# Side-chain changes in a minibinder against a Pseudomonas plasmid stabilization system protein

The site on this Pseudomonas plasmid stabilization system protein poses a mixed chemical problem. A binder meets an exposed strand edge and a neighboring helical surface, where nonpolar side chains lie among acidic and basic ones. Covering such a surface means displacing water from groups with very different needs.

Target sequence: MPENYRVEFATAAEHGVVSLEHYLTQQCGRKKAAEMVDQLVMQIVTALASQALVYGVCQEAASLGVTHFREYLPLGQRVLYEVFPSEKLVVVALVIGQRQSIEKQLLDYCLLL

Starting binder, 78 residues: MKEKLRKILKKVLKEEGKFSEEEIEKLTEKFVKKFEEIEKDFGDELKEISIVFRRALSFLYELPADIVTKIYKAFKKE

Predicted structure:
């Protein structure tokens, strides 16, 4: 039977998606950026709805004392998410570009405090 | 749902004062059609309508980024 996790995006993850789109807009224009971000979000939802437990713990976050996030790397981006198996729920916590520091993003999220 | 989304867009676009009634209607219709397309594409697994709303706004290329942000914030405020 297929594993049907519901997928939610935390506010910080939504902001991360918007920030990535702004960056891509400067690189390749608004139309291409919108299309690329739409593909990214679709890939996140599709993969995590069916394969939430396949990806491992984010080691960089774990080294900072945050051990509950898993990491998925769609299209060269970093997606930190948490799985709640009893509720069949995935919460996408952060969407981070490759050049962005996880430490800075976690501090901005106030997860280390 | 569809009528609530139209109201949000029209309210913000009217308050900006930079768009004719014809332009507002065209943009609103484009948005609603895109929202429905994205919602269908993401399927039942996505539970956060706000991300769908924000994605649909991204395809309104005619809108300056600051206006897109105002519309999104109006939606989040409910």
């Amino acid at each position: 039977m297929p594993e049907n996790y519901r997928v939610e995006f935390a506010t910080a993850a939504e902001h991360g998606v918007v920030s990535l789109e702004h960056y891509l807009t400067q690189q390749c224009g608004r139309k291409k950026a919108a299309e690329m971000v739409d593909q990214l979000v679709m890939q996140i939802v599709t993969a995590l709805a069916s394969q939430a437990l396949v990806y491992g713990v984010c080691q960089e976050a774990a080294s900072l004392g945050v051990t509950h996030f898993r990491e998925y790397l769609p299209l060269g981006q970093r997606v930190l998410y948490e799985v709640f198996p009893s509720e069949k729920l995935v919460v996408v916590a952060l969407v981070i570009g490759q050049r962005q520091s996880i430490e800075k993003q976690l501090l901005d999220y106030c997860l280390l405090l | 749902m569809k009528e609530k989304l139209r109201k949000i867009l029209k309210k913000v676009l009217k308050e900006e004062g930079k768009f004719s009634e014809e332009e507002i209607e065209k943009l609103t219709e484009k948005f609603v059609k895109k929202f429905e397309e994205i919602e269908k594409d993401f399927g039942d697994e996505l539970k956060e309508i706000s991300i769908v709303f924000r994605r649909a706004l991204s395809f309104l290329y005619e809108l300056p980024a600051d206006i897109v942000t105002k519309i999104y914030k109006a939606f989040k405020k409910e």

All structures and binding outcomes here are computed predictions, and none comes from an assay. Each variant makes one change to the baseline, meaning the best design so far, and is compared with it.

## F42H

Built from the baseline, the F42H variant is predicted to be by far the weaker binder. F42, in the binder's second helix, rests against target V41 and M42. Histidine keeps a ring but is smaller and more polar, so it probably suits these nonpolar neighbors poorly. The variant cannot be placed reliably on the target, which leaves its contacts unknown. F42 stays.

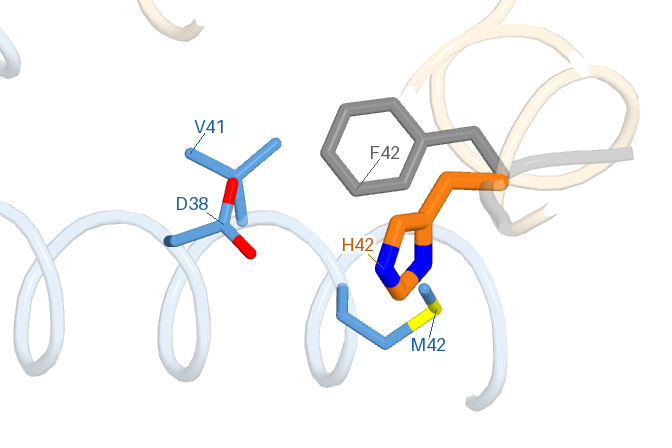
F42H laid onto the earlier design's pose, with the old side chain in gray, the new one in orange and target D38, V41 and M42 in blue. Here and below, any dashes link polar atoms that lie close in one sampled model; the discussion ignores those that don't recur across predictions.

## Y61Q

Variant Y61Q is modelled as a severely compromised binder. Binder loop residue Y61 lies against target R30 and K31, and its backbone hydrogen-bonds to R30. No dependable complex emerges with glutamine. A broad ring can cover the long carbon stems of arginine and lysine, and a slender amide presumably cannot. The baseline keeps Y61.

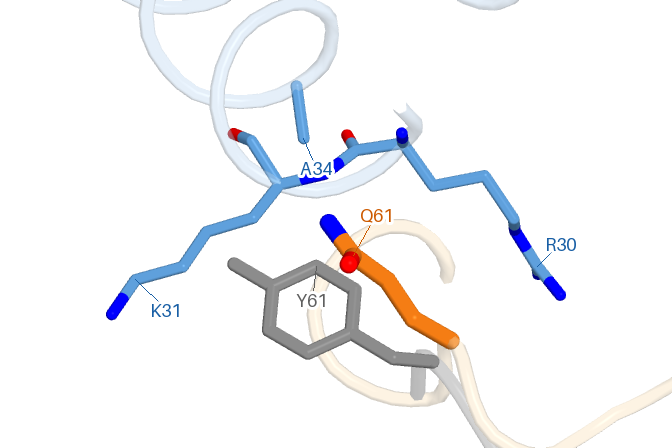
Y61Q laid onto the earlier design's pose, beside target R30, K31 and A34.

## F42D

With F42D included, the binder is expected to fall far short of the baseline. The change puts a short, charged side chain where phenylalanine meets target V41 and M42, and the bound arrangement becomes uncertain. Stripping water from a carboxylate is costly. Taken with F42H, this suggests that the position needs nonpolar bulk. The change is dropped.

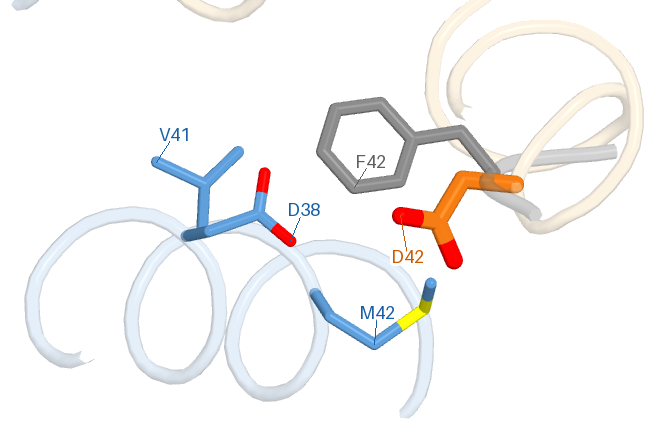
F42D superimposed on the earlier design's pose, with target D38, V41 and M42.

## Y61P

The predicted effect of Y61P on binding is strongly unfavorable. The ring that lies along target R30 and K31 is removed, and no trustworthy placement results. Proline may also distort the binder loop, but glutamine fares badly too, so loss of the tyrosine side chain is the simpler shared explanation. Y61 remains.

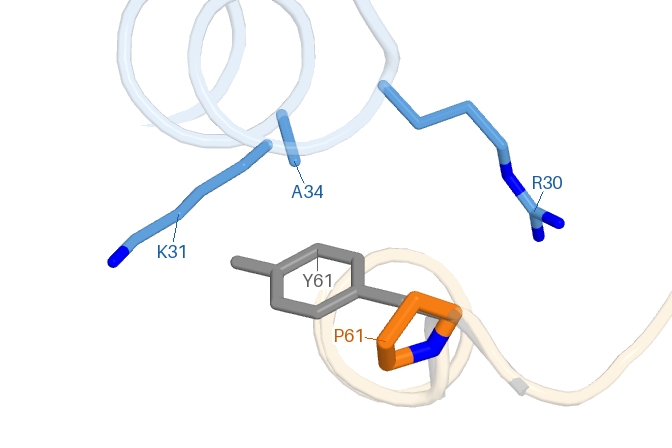
Y61P superimposed on the earlier design's pose, with target R30, K31 and A34.

## K47Y

Made from the baseline, the K47Y variant is computed to be the weaker binder. K47 sits in the binder loop that follows the target strand, touching target R6 and pairing backbone to backbone with target V7. Tyrosine could in principle keep that backbone bond, although its rigid ring may fit less easily than a flexible chain. With no reliable structure for the variant, the cause remains open. The change is not kept.

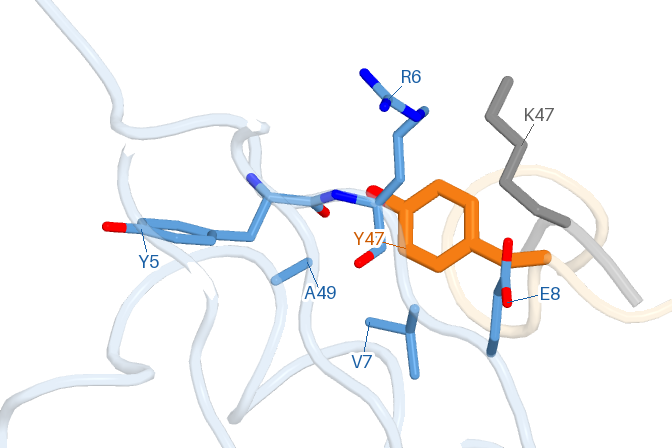
K47Y laid onto the earlier design's pose, near target Y5, R6, V7, E8 and A49.

## E48N

Variant E48N is predicted to be a greatly improved binder. Binder loop residue E48 touches target E8 and holds its negative charge close to both target E8 and E14. Neutral N48 still touches E8, and it adds contact with target F9 and hydrogen bonds to the F9 backbone and to E14.

The gain probably combines relief from repulsion with an amide that can donate hydrogen bonds, which a carboxylate cannot. E48N joins the baseline.

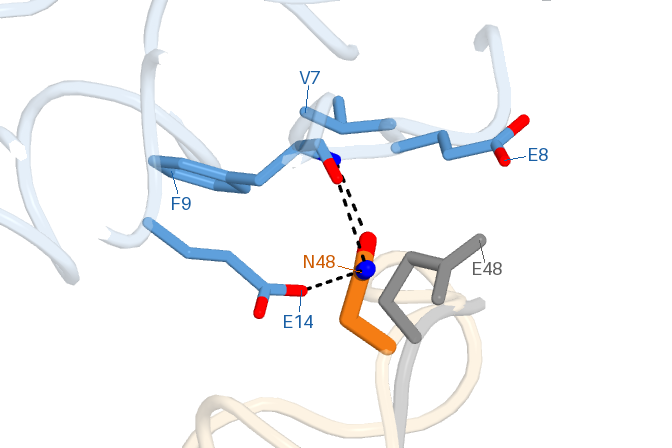
E48N with target V7, E8, F9 and E14.

## R55T

As long as it carries R55T, the binder is expected to underperform the baseline by a wide margin. In this baseline, R55 on the binder's third helix forms salt bridges with target E21 and D38, hydrogen-bonds to the backbone of target A34 and leans on target V37. Threonine gives no credible complex, probably because it has neither the reach nor the charge for those interactions. R55 stays.

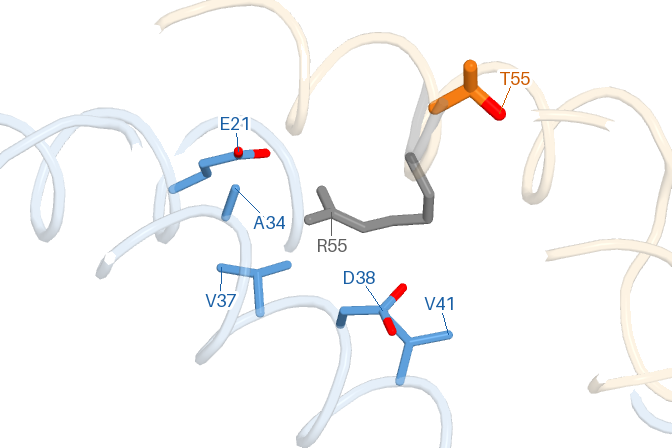
R55T laid onto the earlier design's pose, among target E21, A34, V37, D38 and V41.

## S50R

The computed effect of S50R on binding is unfavorable. S50, in the binder's third helix, hydrogen-bonds to target E14. Arginine lies against that glutamate and forms a salt bridge with it, but E14 loses its hydrogen bond from binder Y72 and its salt bridge with binder K76. The larger residue appears to displace existing partners, so an attractive new charge pair can still be a net loss. S50 is retained.

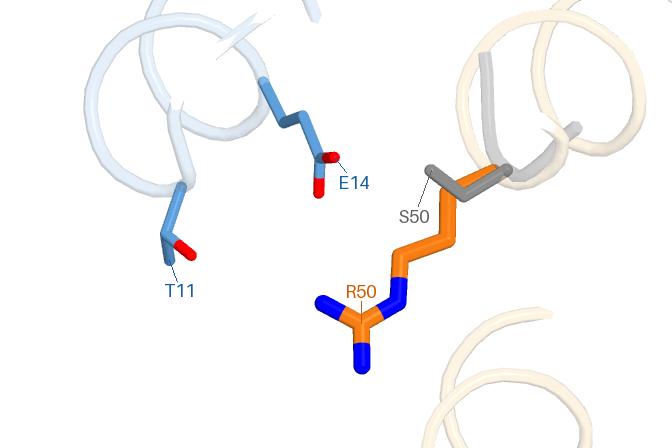
S50R with target T11 and E14.

## S58Q

Set against the baseline, the S58Q variant is predicted to bind more weakly. S58, also in the binder's third helix, hydrogen-bonds to target E21. Glutamine keeps that bond, rests against E21 and adds a hydrogen bond to target R30, which also gains one with the backbone of binder L57. These added contacts do not explain the decline, though ordering a longer side chain may carry a cost. S58 stays.

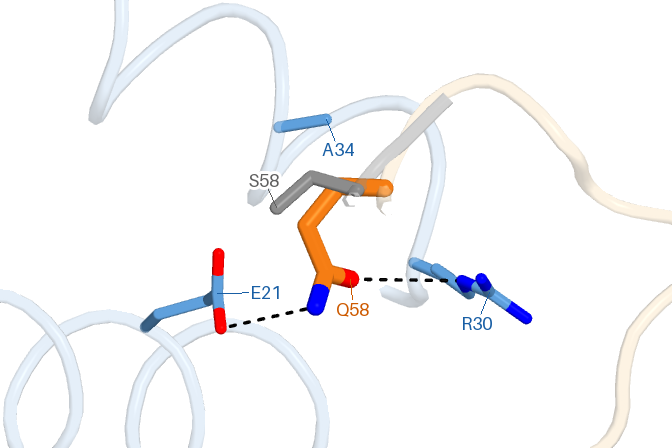
S58Q with target E21, R30 and A34.

## R55Y

Variant R55Y is modelled as a badly compromised binder. Binder R55 links target E21, D38 and the A34 backbone, whereas the tyrosine variant has no well-defined binding mode. Tyrosine is large and can hydrogen-bond, yet it is neutral like threonine, which suggests that size cannot replace the charged guanidinium group. The baseline is unchanged.

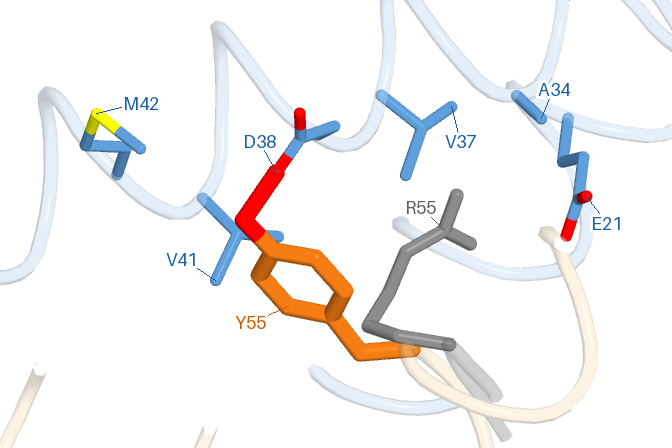
R55Y with target E21, A34, V37, D38, V41 and M42.

## N48P

With N48P in place, the binder is expected to trail the baseline by a long way. Proline still touches target F9, but gives up asparagine's contact with target E8 and its hydrogen bonds to the F9 backbone and target E14. A new contact between binder I51 and target V41 does not compensate. Being uncharged is apparently not enough here: the amide probably matters, and proline may also strain the loop. N48 is kept.

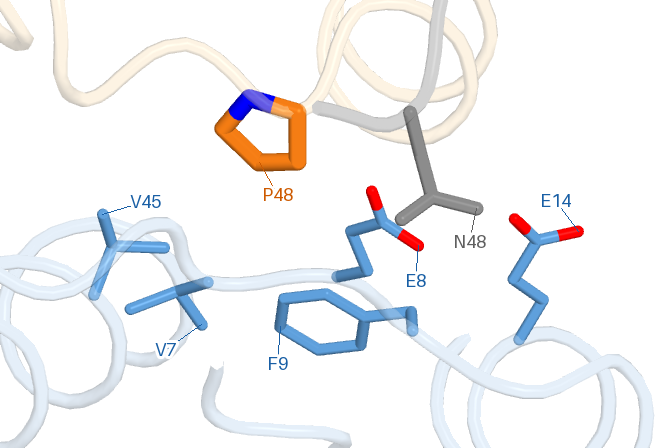
N48P with target V7, E8, F9, E14 and V45.

## Y72I

Y72I has an unfavorable predicted effect on binding. Y72 reaches from the binder's fourth helix to hydrogen-bond with target E14. Isoleucine, shorter and without a hydroxyl, makes no lasting contact with the target, and the salt bridge from binder K76 to E14 also disappears. As with S50R, disturbing the partners of E14 seems costly. Y72 remains.

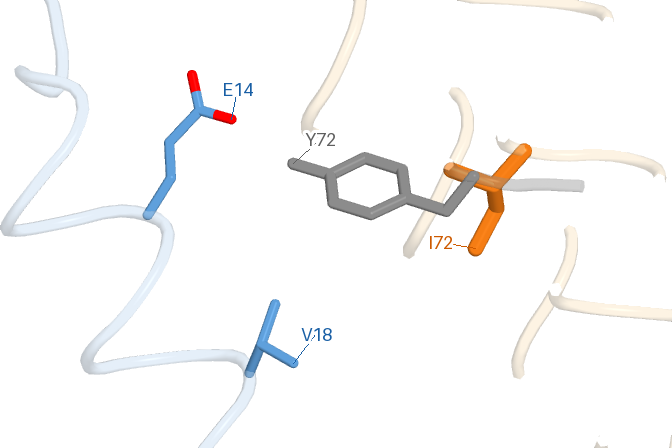
Y72I with target E14 and V18.

## R55V

Built from the baseline, the R55V variant is computed to be much the weaker binder. Valine is nonpolar like the nearby target V37, but it cannot reproduce arginine's salt bridges to target E21 and D38, and its complex is too uncertain to interpret. Threonine, tyrosine and valine all point to a need for a long, positively charged side chain. R55 stays.

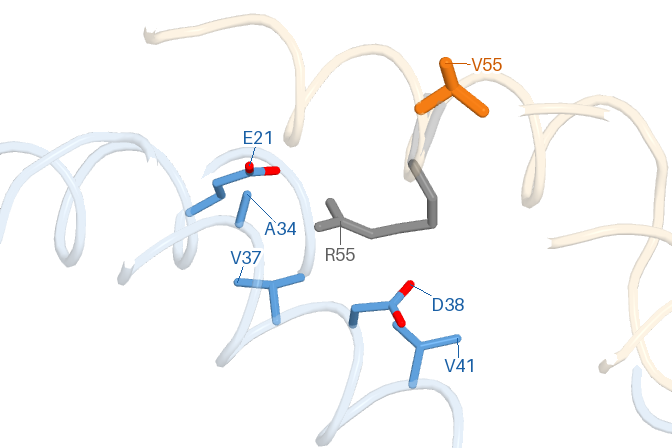
R55V superimposed on the earlier design's pose, with target E21, A34, V37, D38 and V41.

## K47R

Variant K47R is predicted to be an improved binder. In this baseline, binder K47 touches target R6, V7 and E8 and pairs with the V7 backbone, and arginine preserves all of this. Elsewhere, the backbone of binder D44 gains a hydrogen bond to target R6, and binder Y72 settles against target V18.

Unlike tyrosine, arginine keeps a flexible, positive side chain beside target E8. Its own contacts do not explain the gain, which may come from a subtly better overall fit. K47R is carried forward.

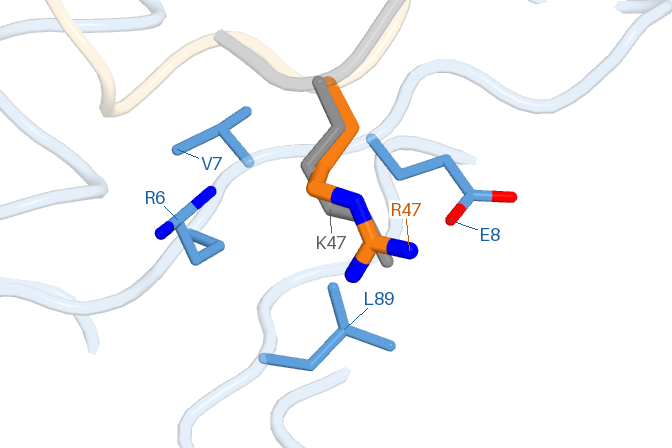
K47R with target R6, V7, E8 and L89.

## F59Q

With F59Q included, the binder is expected to outbind the baseline. F59, in the binder's third helix, lies against target A34, E35 and D38. Glutamine trades those contacts for a hydrogen bond to D38. The backbone of binder S58 also gains a bond to target R30, while the one between binder D44 and target R6 is lost. A polar amide plausibly suits this largely acidic patch better than a nonpolar ring does. F59Q enters the baseline.

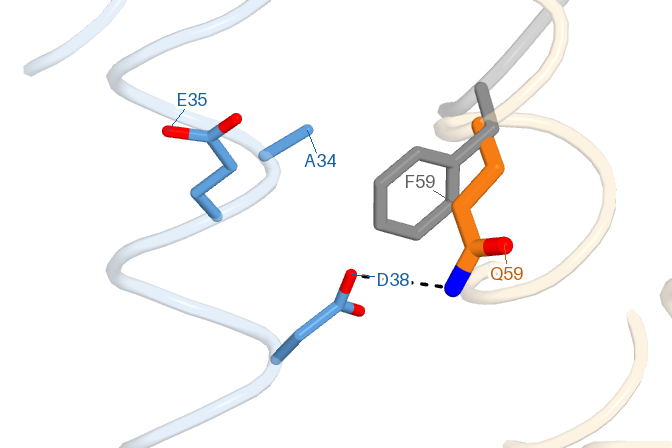
F59Q with target A34, E35 and D38.

## V68W

The modelled effect of V68W on binding is strongly unfavorable. V68, in the binder's fourth helix, only grazes target R30, and tryptophan merely brushes target E21. Meanwhile, binder Y72 loses its hydrogen bond to target E14. The bulky ring may shift the neighboring helical turn or crowd the binder's own fold, although the contacts alone do not account for so large a drop. V68 stays.

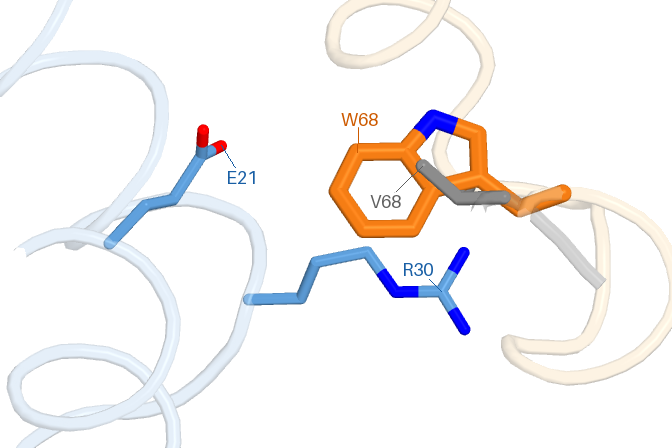
V68W with target E21 and R30.

## N48E

Compared with the baseline, the N48E variant is predicted to bind far more weakly. Here binder N48 touches target E8 and F9 and hydrogen-bonds to the F9 backbone. Restoring the starting glutamate keeps contact with F9, but removes that bond and returns a negative charge to the vicinity of target E8 and E14. Binder F42 also loses contact with target V41, and binder Y72 its bond to E14. The result mirrors E48N and supports the same electrostatic reading. N48 is retained.

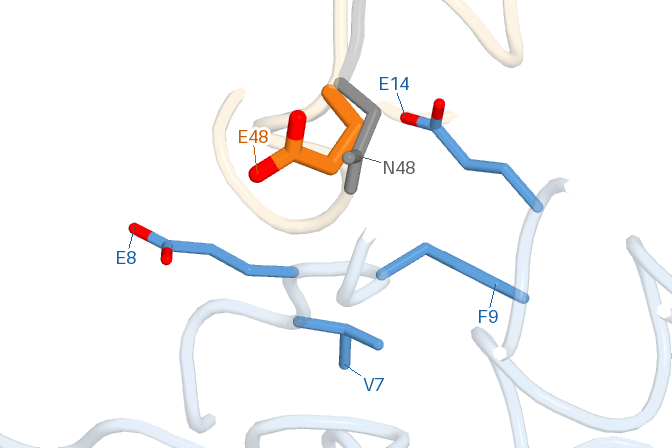
N48E with target V7, E8, F9 and E14.

## E48N/K47R/F59Q

The best design overall carries E48N/K47R/F59Q. It is predicted to bind far better than the start, and its interface is modelled with confidence.

Final sequence: MKEKLRKILKKVLKEEGKFSEEEIEKLTEKFVKKFEEIEKDFGDELRNISIVFRRALSQLYELPADIVTKIYKAFKKE

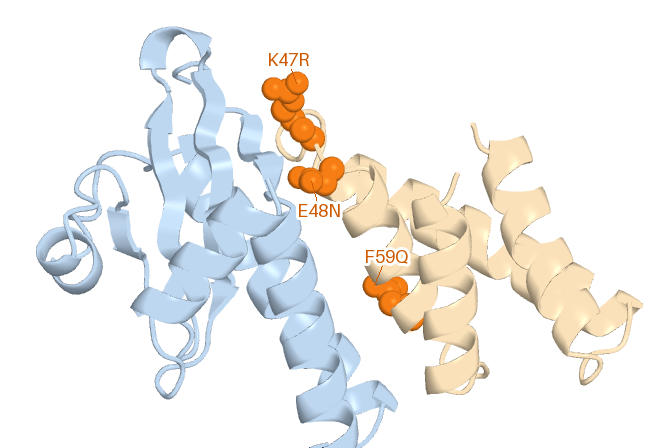
The whole final complex, with the target in pale blue, the binder in pale orange and the side chains changed by E48N/K47R/F59Q as orange spheres.

## What this target wants from a binder

Along the target strand, the predictions favor a binder loop that pairs with the V7 backbone, as binder E45 and R47 do. Arginine is the best residue tried at position 47. In the final model it forms a salt bridge with target E8 and touches target L89, despite lying near the like charge of target R6. Binder position 48 favors a neutral amide that can bond to the target F9 backbone.

Over the nonpolar surface of target F9, V41, M42 and V45, the final design places F42, L46 and I51. Only F42 was varied, and the predictions prefer it to either polar replacement. They also favor the ring of binder Y61 beside target K31.

At the acidic residues of the target helices, the predictions favor positive charges and hydrogen-bond donors of suitable length. Binder R55 bridges target E21 and D38, supported by a small S58 at E21 and a polar Q59 at D38. Binder S50, Y72 and K76 share target E14.

The predictions argue against an acid or proline at binder position 48, neutral replacements for R55, tyrosine at 47, and giving up the side chains of F42, Y61 or Y72. They also disfavor the larger residues tried at binder positions 50, 58 and 68, even where these make new contacts.